The binder covers a largely helical face of a putative PIN-family toxin component from a toxin-antitoxin system of unclassified Verrucomicrobiota. This surface mixes aromatic and aliphatic side chains with small residues, exposed backbone and a few charged groups.

Target sequence: MKVVFDTNIVASACFWRGTPFDCLVAWAQGRCDAVVSPAILAEYHEILEELRLEYPNRKTVQWADALAGSALLVFPSERATGATTDFDDEMILECALAAEADYIITGDKKHLLPLIEYHGTRIITATVFLRLVAG

Starting 71-residue minibinder: DDDDDEEEERREILELKMLIFQRFLKSVEEFYKEIREGSGYTEEQIREIMKFHSRFLKSFLDFLEDYEKKQ

Modelled complex:
């Protein structure tokens, strides 16, 4: 099962132990195949820099480096223009399209979750994902 | 006790890093297998993948160094 983790899922997993962290642990345990692109890896690092300024004393796990070295890397050629109003969300959709991903894991109730699916890729929450891989 | 909790957390972090490292090794193995089989990667894409592999390895080695210092 191929999944794309939204930027905020990866960022949260780096800084806090919670449902996003558990999703990345499930990936590390081999319960799914994570997919990334150069664009979304750059976005992961950008938001992590912002969070490091906001929470300078928190111990972190370097999930972005782990994904860069170990996830399935794709090089999207098709644009997801007009699917959402947020450029960062377009990068997630483009990655999923290029990989023919099964799921996008996100907490974005405004832009991504309302789509329900994108060209055969289901868009689900971290909680729903954990139920899928637990069972 | 605080010492037991701290040691358990330290052990859990190491176990997680070892799981991630095992996935990394499989990723490297699959990358070279795909190159042998004619993956279709461009030369630039190959360089980018190798850069990401190197970056992860440095991050892992830095973790091990810091892990030893906390003893």

Two binder helices lie against this face. Helix 1 runs from target Phe21 and Trp63 past Ala28 to Ser70, while helix 2 runs from target Phe75 and Pro38 toward Asp65. All structures and outcomes described here come from computation, and none has been measured. Each mutant is made from and compared with the best design so far, called the parent.

## Mutant 1: F52I+F56R

The helix 2 pair F52I+F56R gives a large predicted loss. In the parent, binder Phe52 rests against target Leu41, Ala68 and Leu73, and binder Phe56 covers target Ala66. The mutant cannot be placed reliably on the target. Shrinking one aromatic residue and making the other charged plausibly undermines this nonpolar patch, but the two effects cannot be separated.

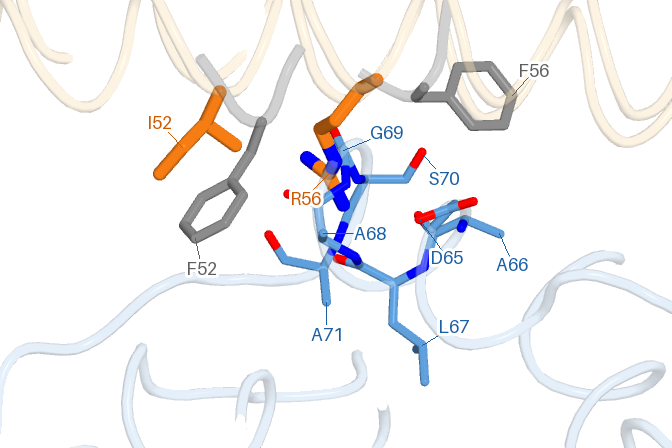
F52I+F56R is laid onto the parent's pose near target Asp65, Ala66, Ala68 and Gly69, with old side chains gray, new ones orange and target residues blue. These views use one predicted model apiece and draw its polar contacts as dashes; the text follows the consensus of the predictions, so the two can differ.

## Mutant 2: L16W

L16W, in helix 1, scores below the parent. Binder Leu16 touches target Phe21 and Trp63, whereas the tryptophan keeps Trp63 and exchanges Phe21 for Val61. New contacts from binder Ile20 to target Ala28 and from binder Phe56 to target Gly69 do not compensate, suggesting that the broad indole fits this site less well than leucine.

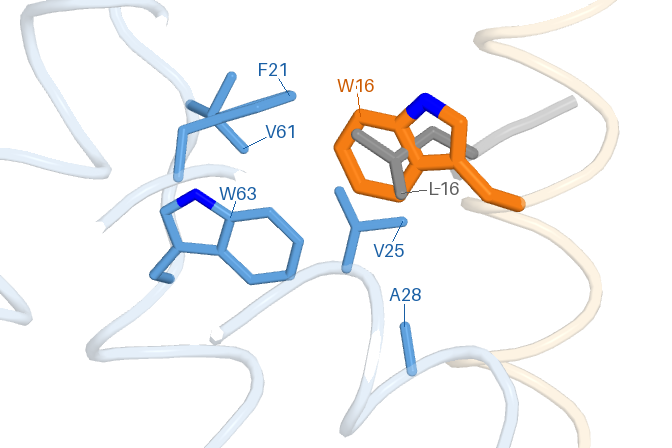
L16W is shown with target Phe21, Val25, Val61 and Trp63.

## Mutant 3: L16I+S59K

With L16I+S59K, the modelled interface improves greatly. In helix 1, Ile16 retains target Phe21 and Trp63 and adds Val25. In helix 2, Ser59 only grazes target Gln62 and Asp65, but the longer lysine lies against Asp65 and forms a salt bridge with it. Closer nonpolar fit and charge pairing may both contribute, though neither is tested alone. This mutant becomes the parent.

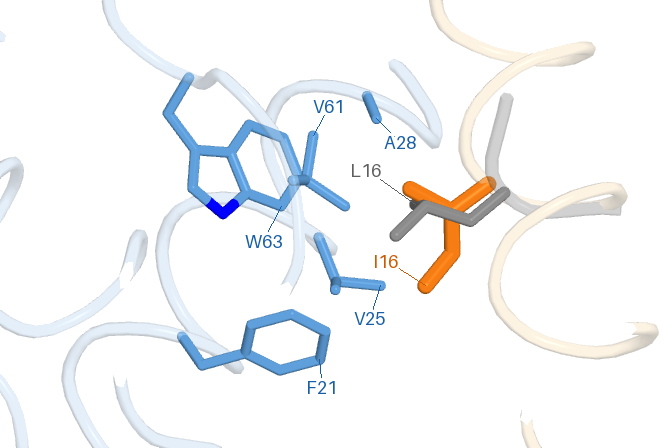
L16I is shown among target Phe21, Val25, Val61 and Trp63.

## Mutant 4: R23N

R23N, in helix 1, is strongly disfavored by the calculation. Binder Arg23 lies along target Trp27 and Ala28, hydrogen bonds to the backbone of Trp27 and Cys32, and forms a salt bridge with Asp33. With asparagine, no dependable binding arrangement emerges. The short, neutral amide probably lacks both the reach and the charge to maintain this network.

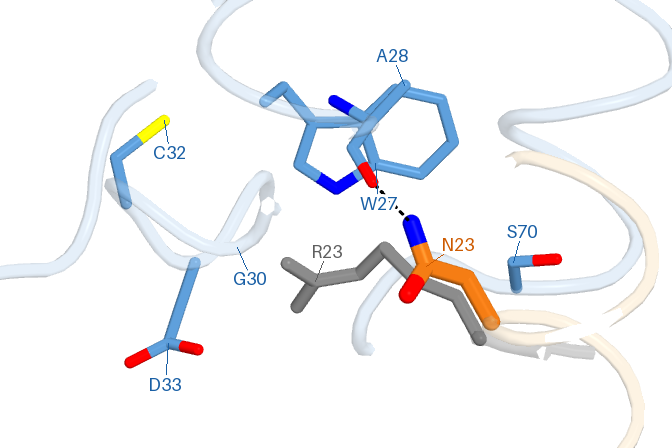
R23N appears beside target Trp27, Ala28, Cys32 and Asp33.

## Mutant 5: E9K+L19M

The helix 1 mutant E9K+L19M scores far below the parent. Binder Glu9 has marginal contact with target Arg17, and the lysine finds no lasting partner. Binder Leu19 sits against target Ala28 and Gln29, whereas methionine only skims these and Val25. Looser packing, repulsion between the lysine and target Arg17, or both could be responsible.

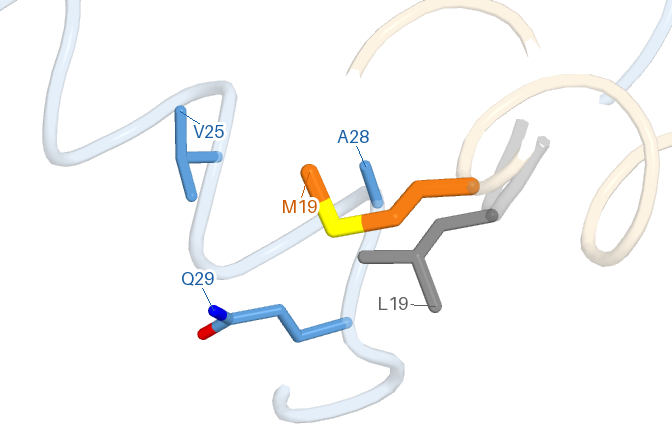
L19M is drawn with target Val25, Ala28 and Gln29.

## Mutant 6: L19G

The modelled interface deteriorates sharply with L19G. Removing this helix 1 side chain reduces its contact with target Ala28 and Gln29 to a faint touch on Ala28. Binder Arg23 loses its hydrogen bond to the target Trp27 backbone, and binder Phe24 loses its packing with target Gly69 and its backbone hydrogen bond to Ser70. Binder Arg23 and Phe56 do pick up target Gly30 and Gly69, respectively. The leucine may help seat its neighbors, and glycine also tends to destabilize helices.

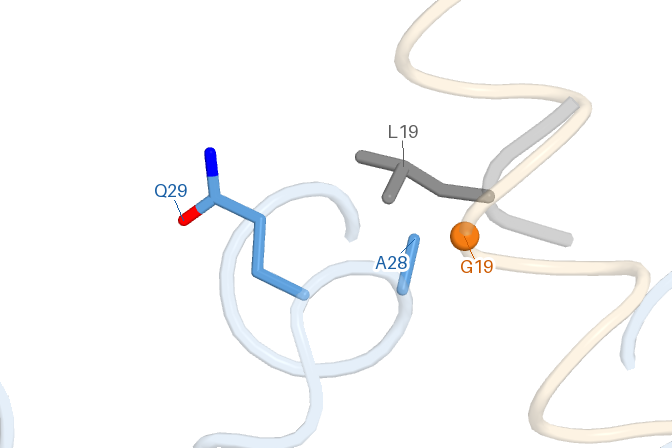
L19G is shown opposite target Ala28 and Gln29.

## Mutant 7: R23Y

R23Y is computed to be highly unfavorable. The placement of the binder becomes uncertain, so no contacts can be assigned to the tyrosine. Although large and able to hydrogen bond, it has neither a positive charge for target Asp33 nor arginine's several donors for the backbone of target Trp27 and Cys32. Bulk alone seems insufficient here.

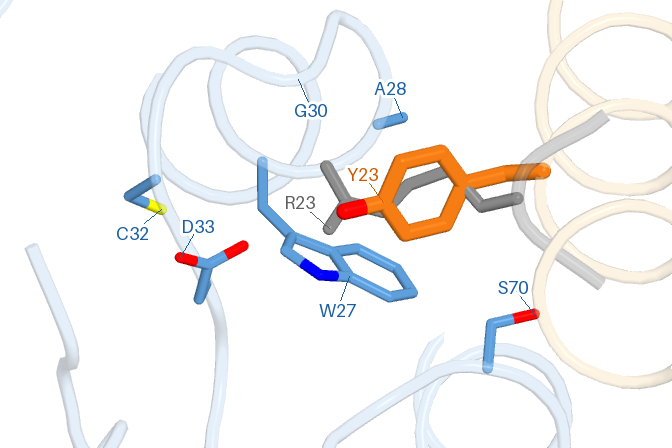
R23Y is shown near target Trp27, Ala28, Cys32 and Asp33.

## Mutant 8: E30K+F56Y

E30K+F56Y yields a predicted gain. In helix 1, Glu30 has no persistent partner, and the lysine just brushes target Leu72. In helix 2, Tyr56 keeps the phenylalanine's contact with target Ala66 and extends to Asp65, while binder Arg55 recovers the salt bridge to Asp65 seen in the starting design. A ring with a polar tip may suit this boundary between nonpolar and charged surface, although the charge reversal at position 30 could also matter. Both substitutions are carried forward.

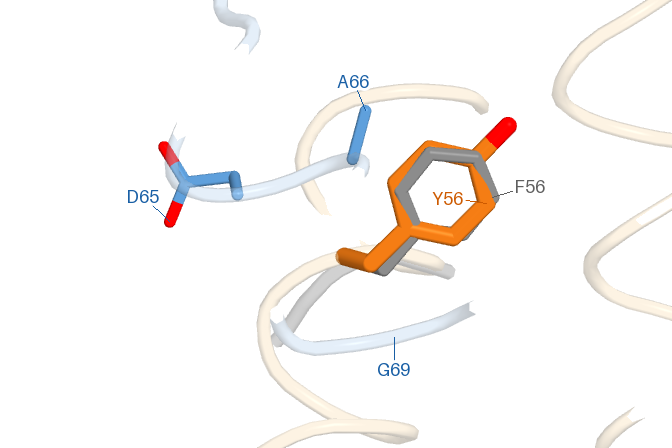
F56Y is drawn against target Asp65, Ala66 and Gly69.

## Mutant 9: I20M

I20M, in helix 1, scores about level with the parent. Methionine meets target Trp63 and Ala66 just as isoleucine does. Nearby, target Val61 contacts binder Ile16 in place of Lys17, and the hydrogen bond from binder Ser27 moves from the backbone of target Gly69 to that of Ser70. Binder Tyr56 gains target Gly69, while binder Phe24 loses its hydrogen bond to target Ser70. These shifts appear to balance, and the parent keeps Ile20.

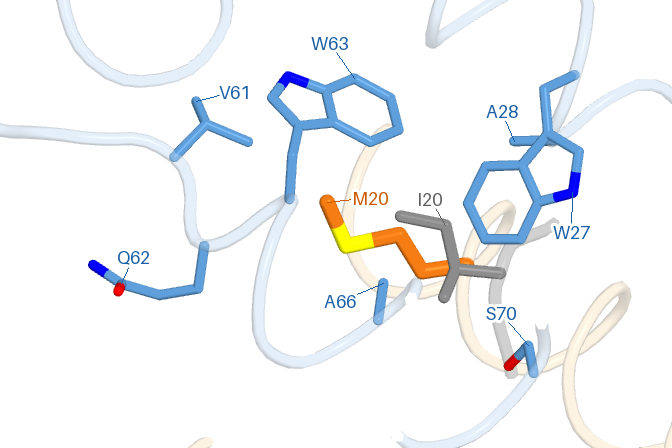
I20M is shown with surrounding target residues, including Val61, Trp63, Ala66 and Ser70.

## Mutant 10: Q45M

Q45M, in helix 2, leaves the computed outcome essentially unchanged. Both glutamine and methionine lean on target Phe75, but in the mutant the binder's loop residue Tyr41 no longer does. Any benefit of a more nonpolar side chain may be offset by that loss. The substitution is not retained.

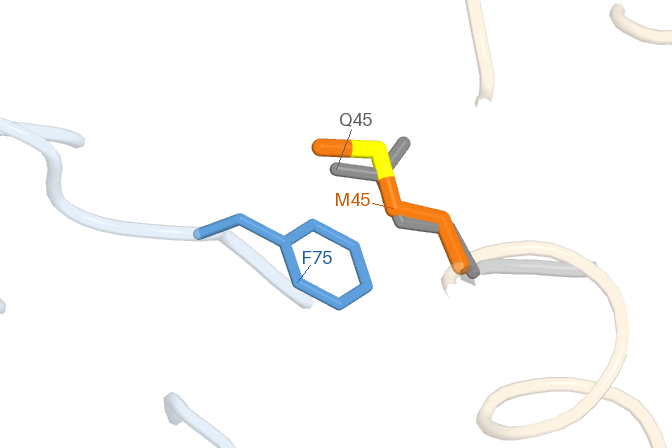
Q45M appears next to target Phe75.

## Mutant 11: I16Y

A large predicted loss accompanies I16Y. The tyrosine keeps target Phe21 and Val25 but trades Trp63 for Val61, which binder Lys17 releases. Binder Phe24 loses its hydrogen bond to target Ser70, and binder Ser27 switches its own from target Gly69 to Ser70. New contacts of binder Glu9 with target Lys59 and binder Glu48 with target Phe75 do not make up the difference. Together with L16W, this suggests that the site suits a compact aliphatic group better than a large ring.

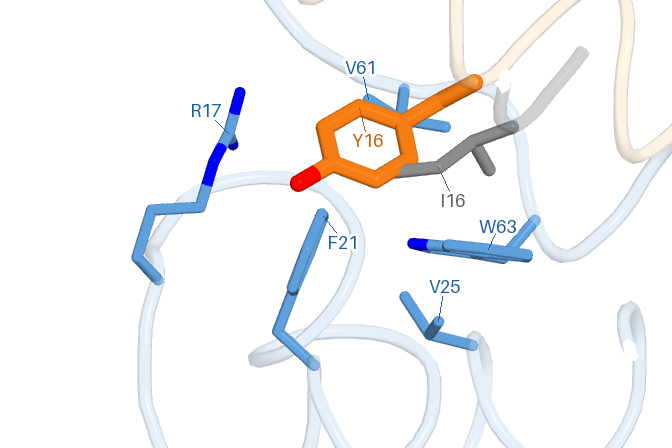
I16Y is shown among target Phe21, Val25, Val61 and Trp63.

## Mutant 12: H53Q+Y56K

The calculation strongly disfavors the helix 2 pair H53Q+Y56K. In the parent, binder His53 lies over target Gly69 and hydrogen bonds to its backbone, while binder Tyr56 covers target Asp65 and Ala66. The mutant has no well-defined position on the target. Flat rings may be needed over these small residues, even though lysine could in principle pair with Asp65, but neither substitution can be singled out.

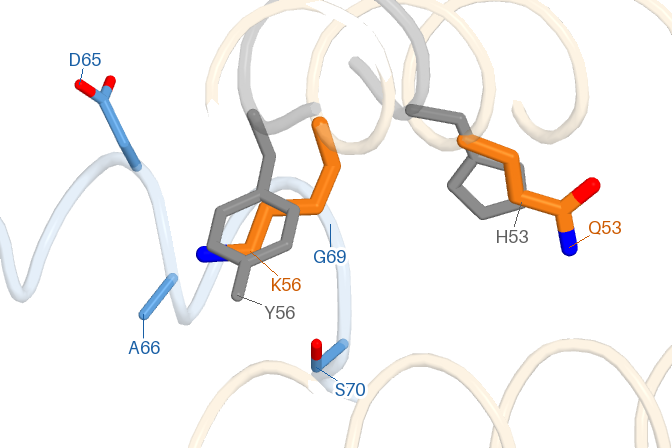
H53Q+Y56K is drawn with target Asp65, Ala66, Gly69 and Ser70.

## Mutant 13: R23E+K30Q

With R23E+K30Q in helix 1, the modelled interface deteriorates severely, and the geometry of the complex becomes unreliable. The parent's Lys30 has only glancing contact with target Leu72, whereas its Arg23 engages target Trp27, Ala28, Cys32 and Asp33. Glutamate would be expected to repel Asp33 and cannot donate hydrogen bonds to backbone carbonyls. Given the single substitutions at position 23, loss of arginine is a likely cause, though K30Q may contribute.

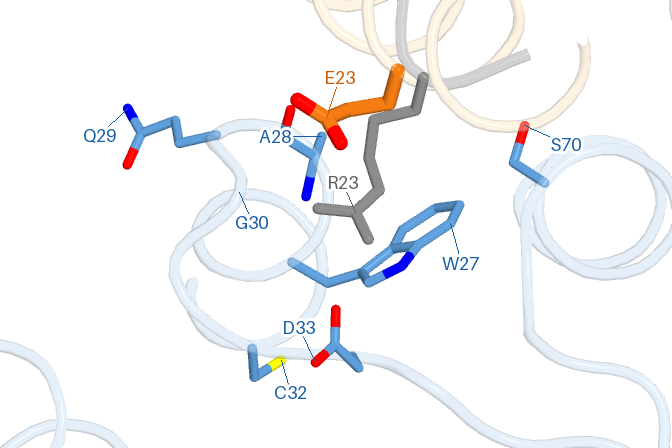
R23E is shown beside target Trp27, Ala28, Cys32 and Asp33.

## Mutant 14: I49M+Y56H

I49M+Y56H, in helix 2, scores far below the parent. Binder Ile49 touches target Leu73 and Phe75, while methionine keeps only Leu73. Binder His56 preserves the tyrosine's contacts with target Asp65 and Ala66, adds Gly69, and hydrogen bonds to the Asp65 backbone. The lost Phe75 contact may matter, but the contacts do not readily explain so large a drop or show which substitution causes it.

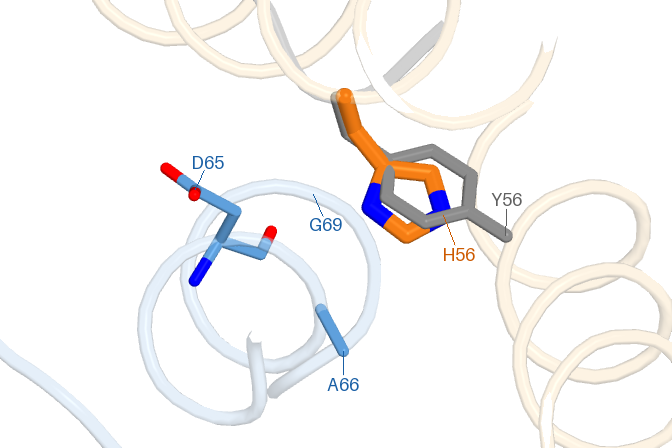
Y56H appears with target Asp65, Ala66 and Gly69.

## Mutant 15: I13W

I13W, in helix 1, is computed to be very unfavorable. Binder Ile13 lies just within reach of target Arg17, Thr60 and Val61. Tryptophan makes fuller contact with Arg17, Phe21 and Val61, while binder Lys17 loses its hold on target Val61. The indole may crowd neighboring side chains, although the contacts alone do not account for the size of the effect.

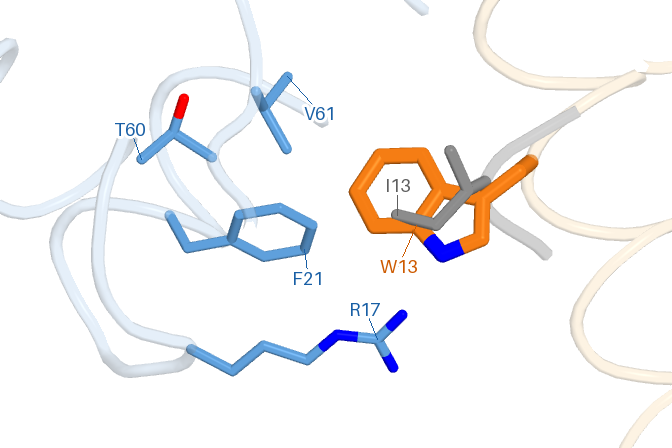
I13W is drawn near target Arg17, Phe21, Thr60 and Val61.

## Mutant 16: E48M

E48M, in helix 2, is favored by the calculation. Glutamate and methionine both rest on target Pro38, so no new contact explains the result. A reasonable inference is that methionine better matches the nonpolar proline ring and avoids the cost of partly shielding a carboxylate from water. The substitution is kept.

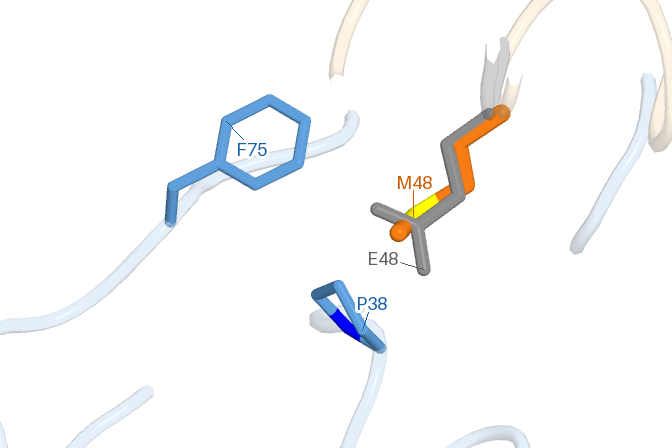
E48M is shown with target Pro38 and Phe75.

## The final design and the target's preferences

The best design overall is mutant 16, which carries L16I+E30K+E48M+F56Y+S59K. It scores far above the starting design, and its interface is predicted with confidence.

Final sequence: DDDDDEEEERREILEIKMLIFQRFLKSVEKFYKEIREGSGYTEEQIRMIMKFHSRYLKKFLDFLEDYEKKQ

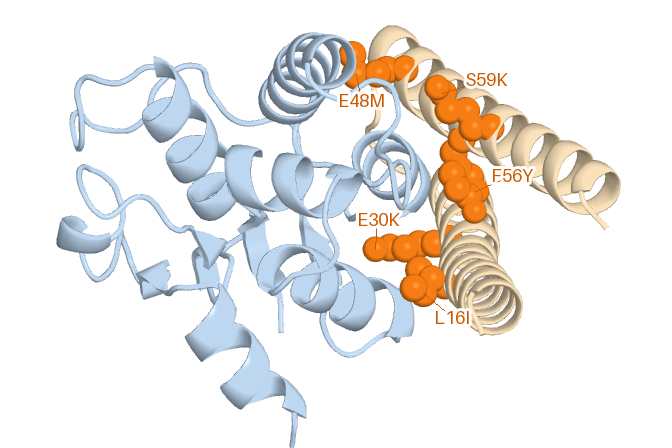
The whole final complex is shown with the target pale blue, the binder pale orange and the side chains that differ from the start as orange spheres.

On helix 1, the predictions favor arginine at position 23, where it links target Asp33 with the backbone of Trp27 and Cys32. Around it they favor moderately sized aliphatic residues: isoleucine at 16 against target Phe21, Val25 and Trp63, leucine at 19 against Ala28 and Gln29, and isoleucine or methionine at 20 against Trp63 and Ala66. Binder Phe24 and Ser27 engage target Gly69 and Ser70, but no alternatives are tested.

On helix 2, the favored designs place the rings of Phe52, His53 and Tyr56 over target Ala68, Gly69 and Ala66, with binder Arg55 and Lys59 pairing with target Asp65. This pattern is less certain position by position, because the substitutions here come in pairs and Arg55 is never varied. Methionine is preferred to glutamate at 48, beside target Pro38, while position 45 accepts glutamine or methionine.

The predictions argue against replacing binder Arg23, removing the side chain at 19, or placing large aromatics at 13 or 16. They also disfavor the paired substitutions that put arginine, lysine or histidine at 56. Overall, they favor side chains matched in size and charge to the local surface, and added contacts alone do not ensure a predicted gain.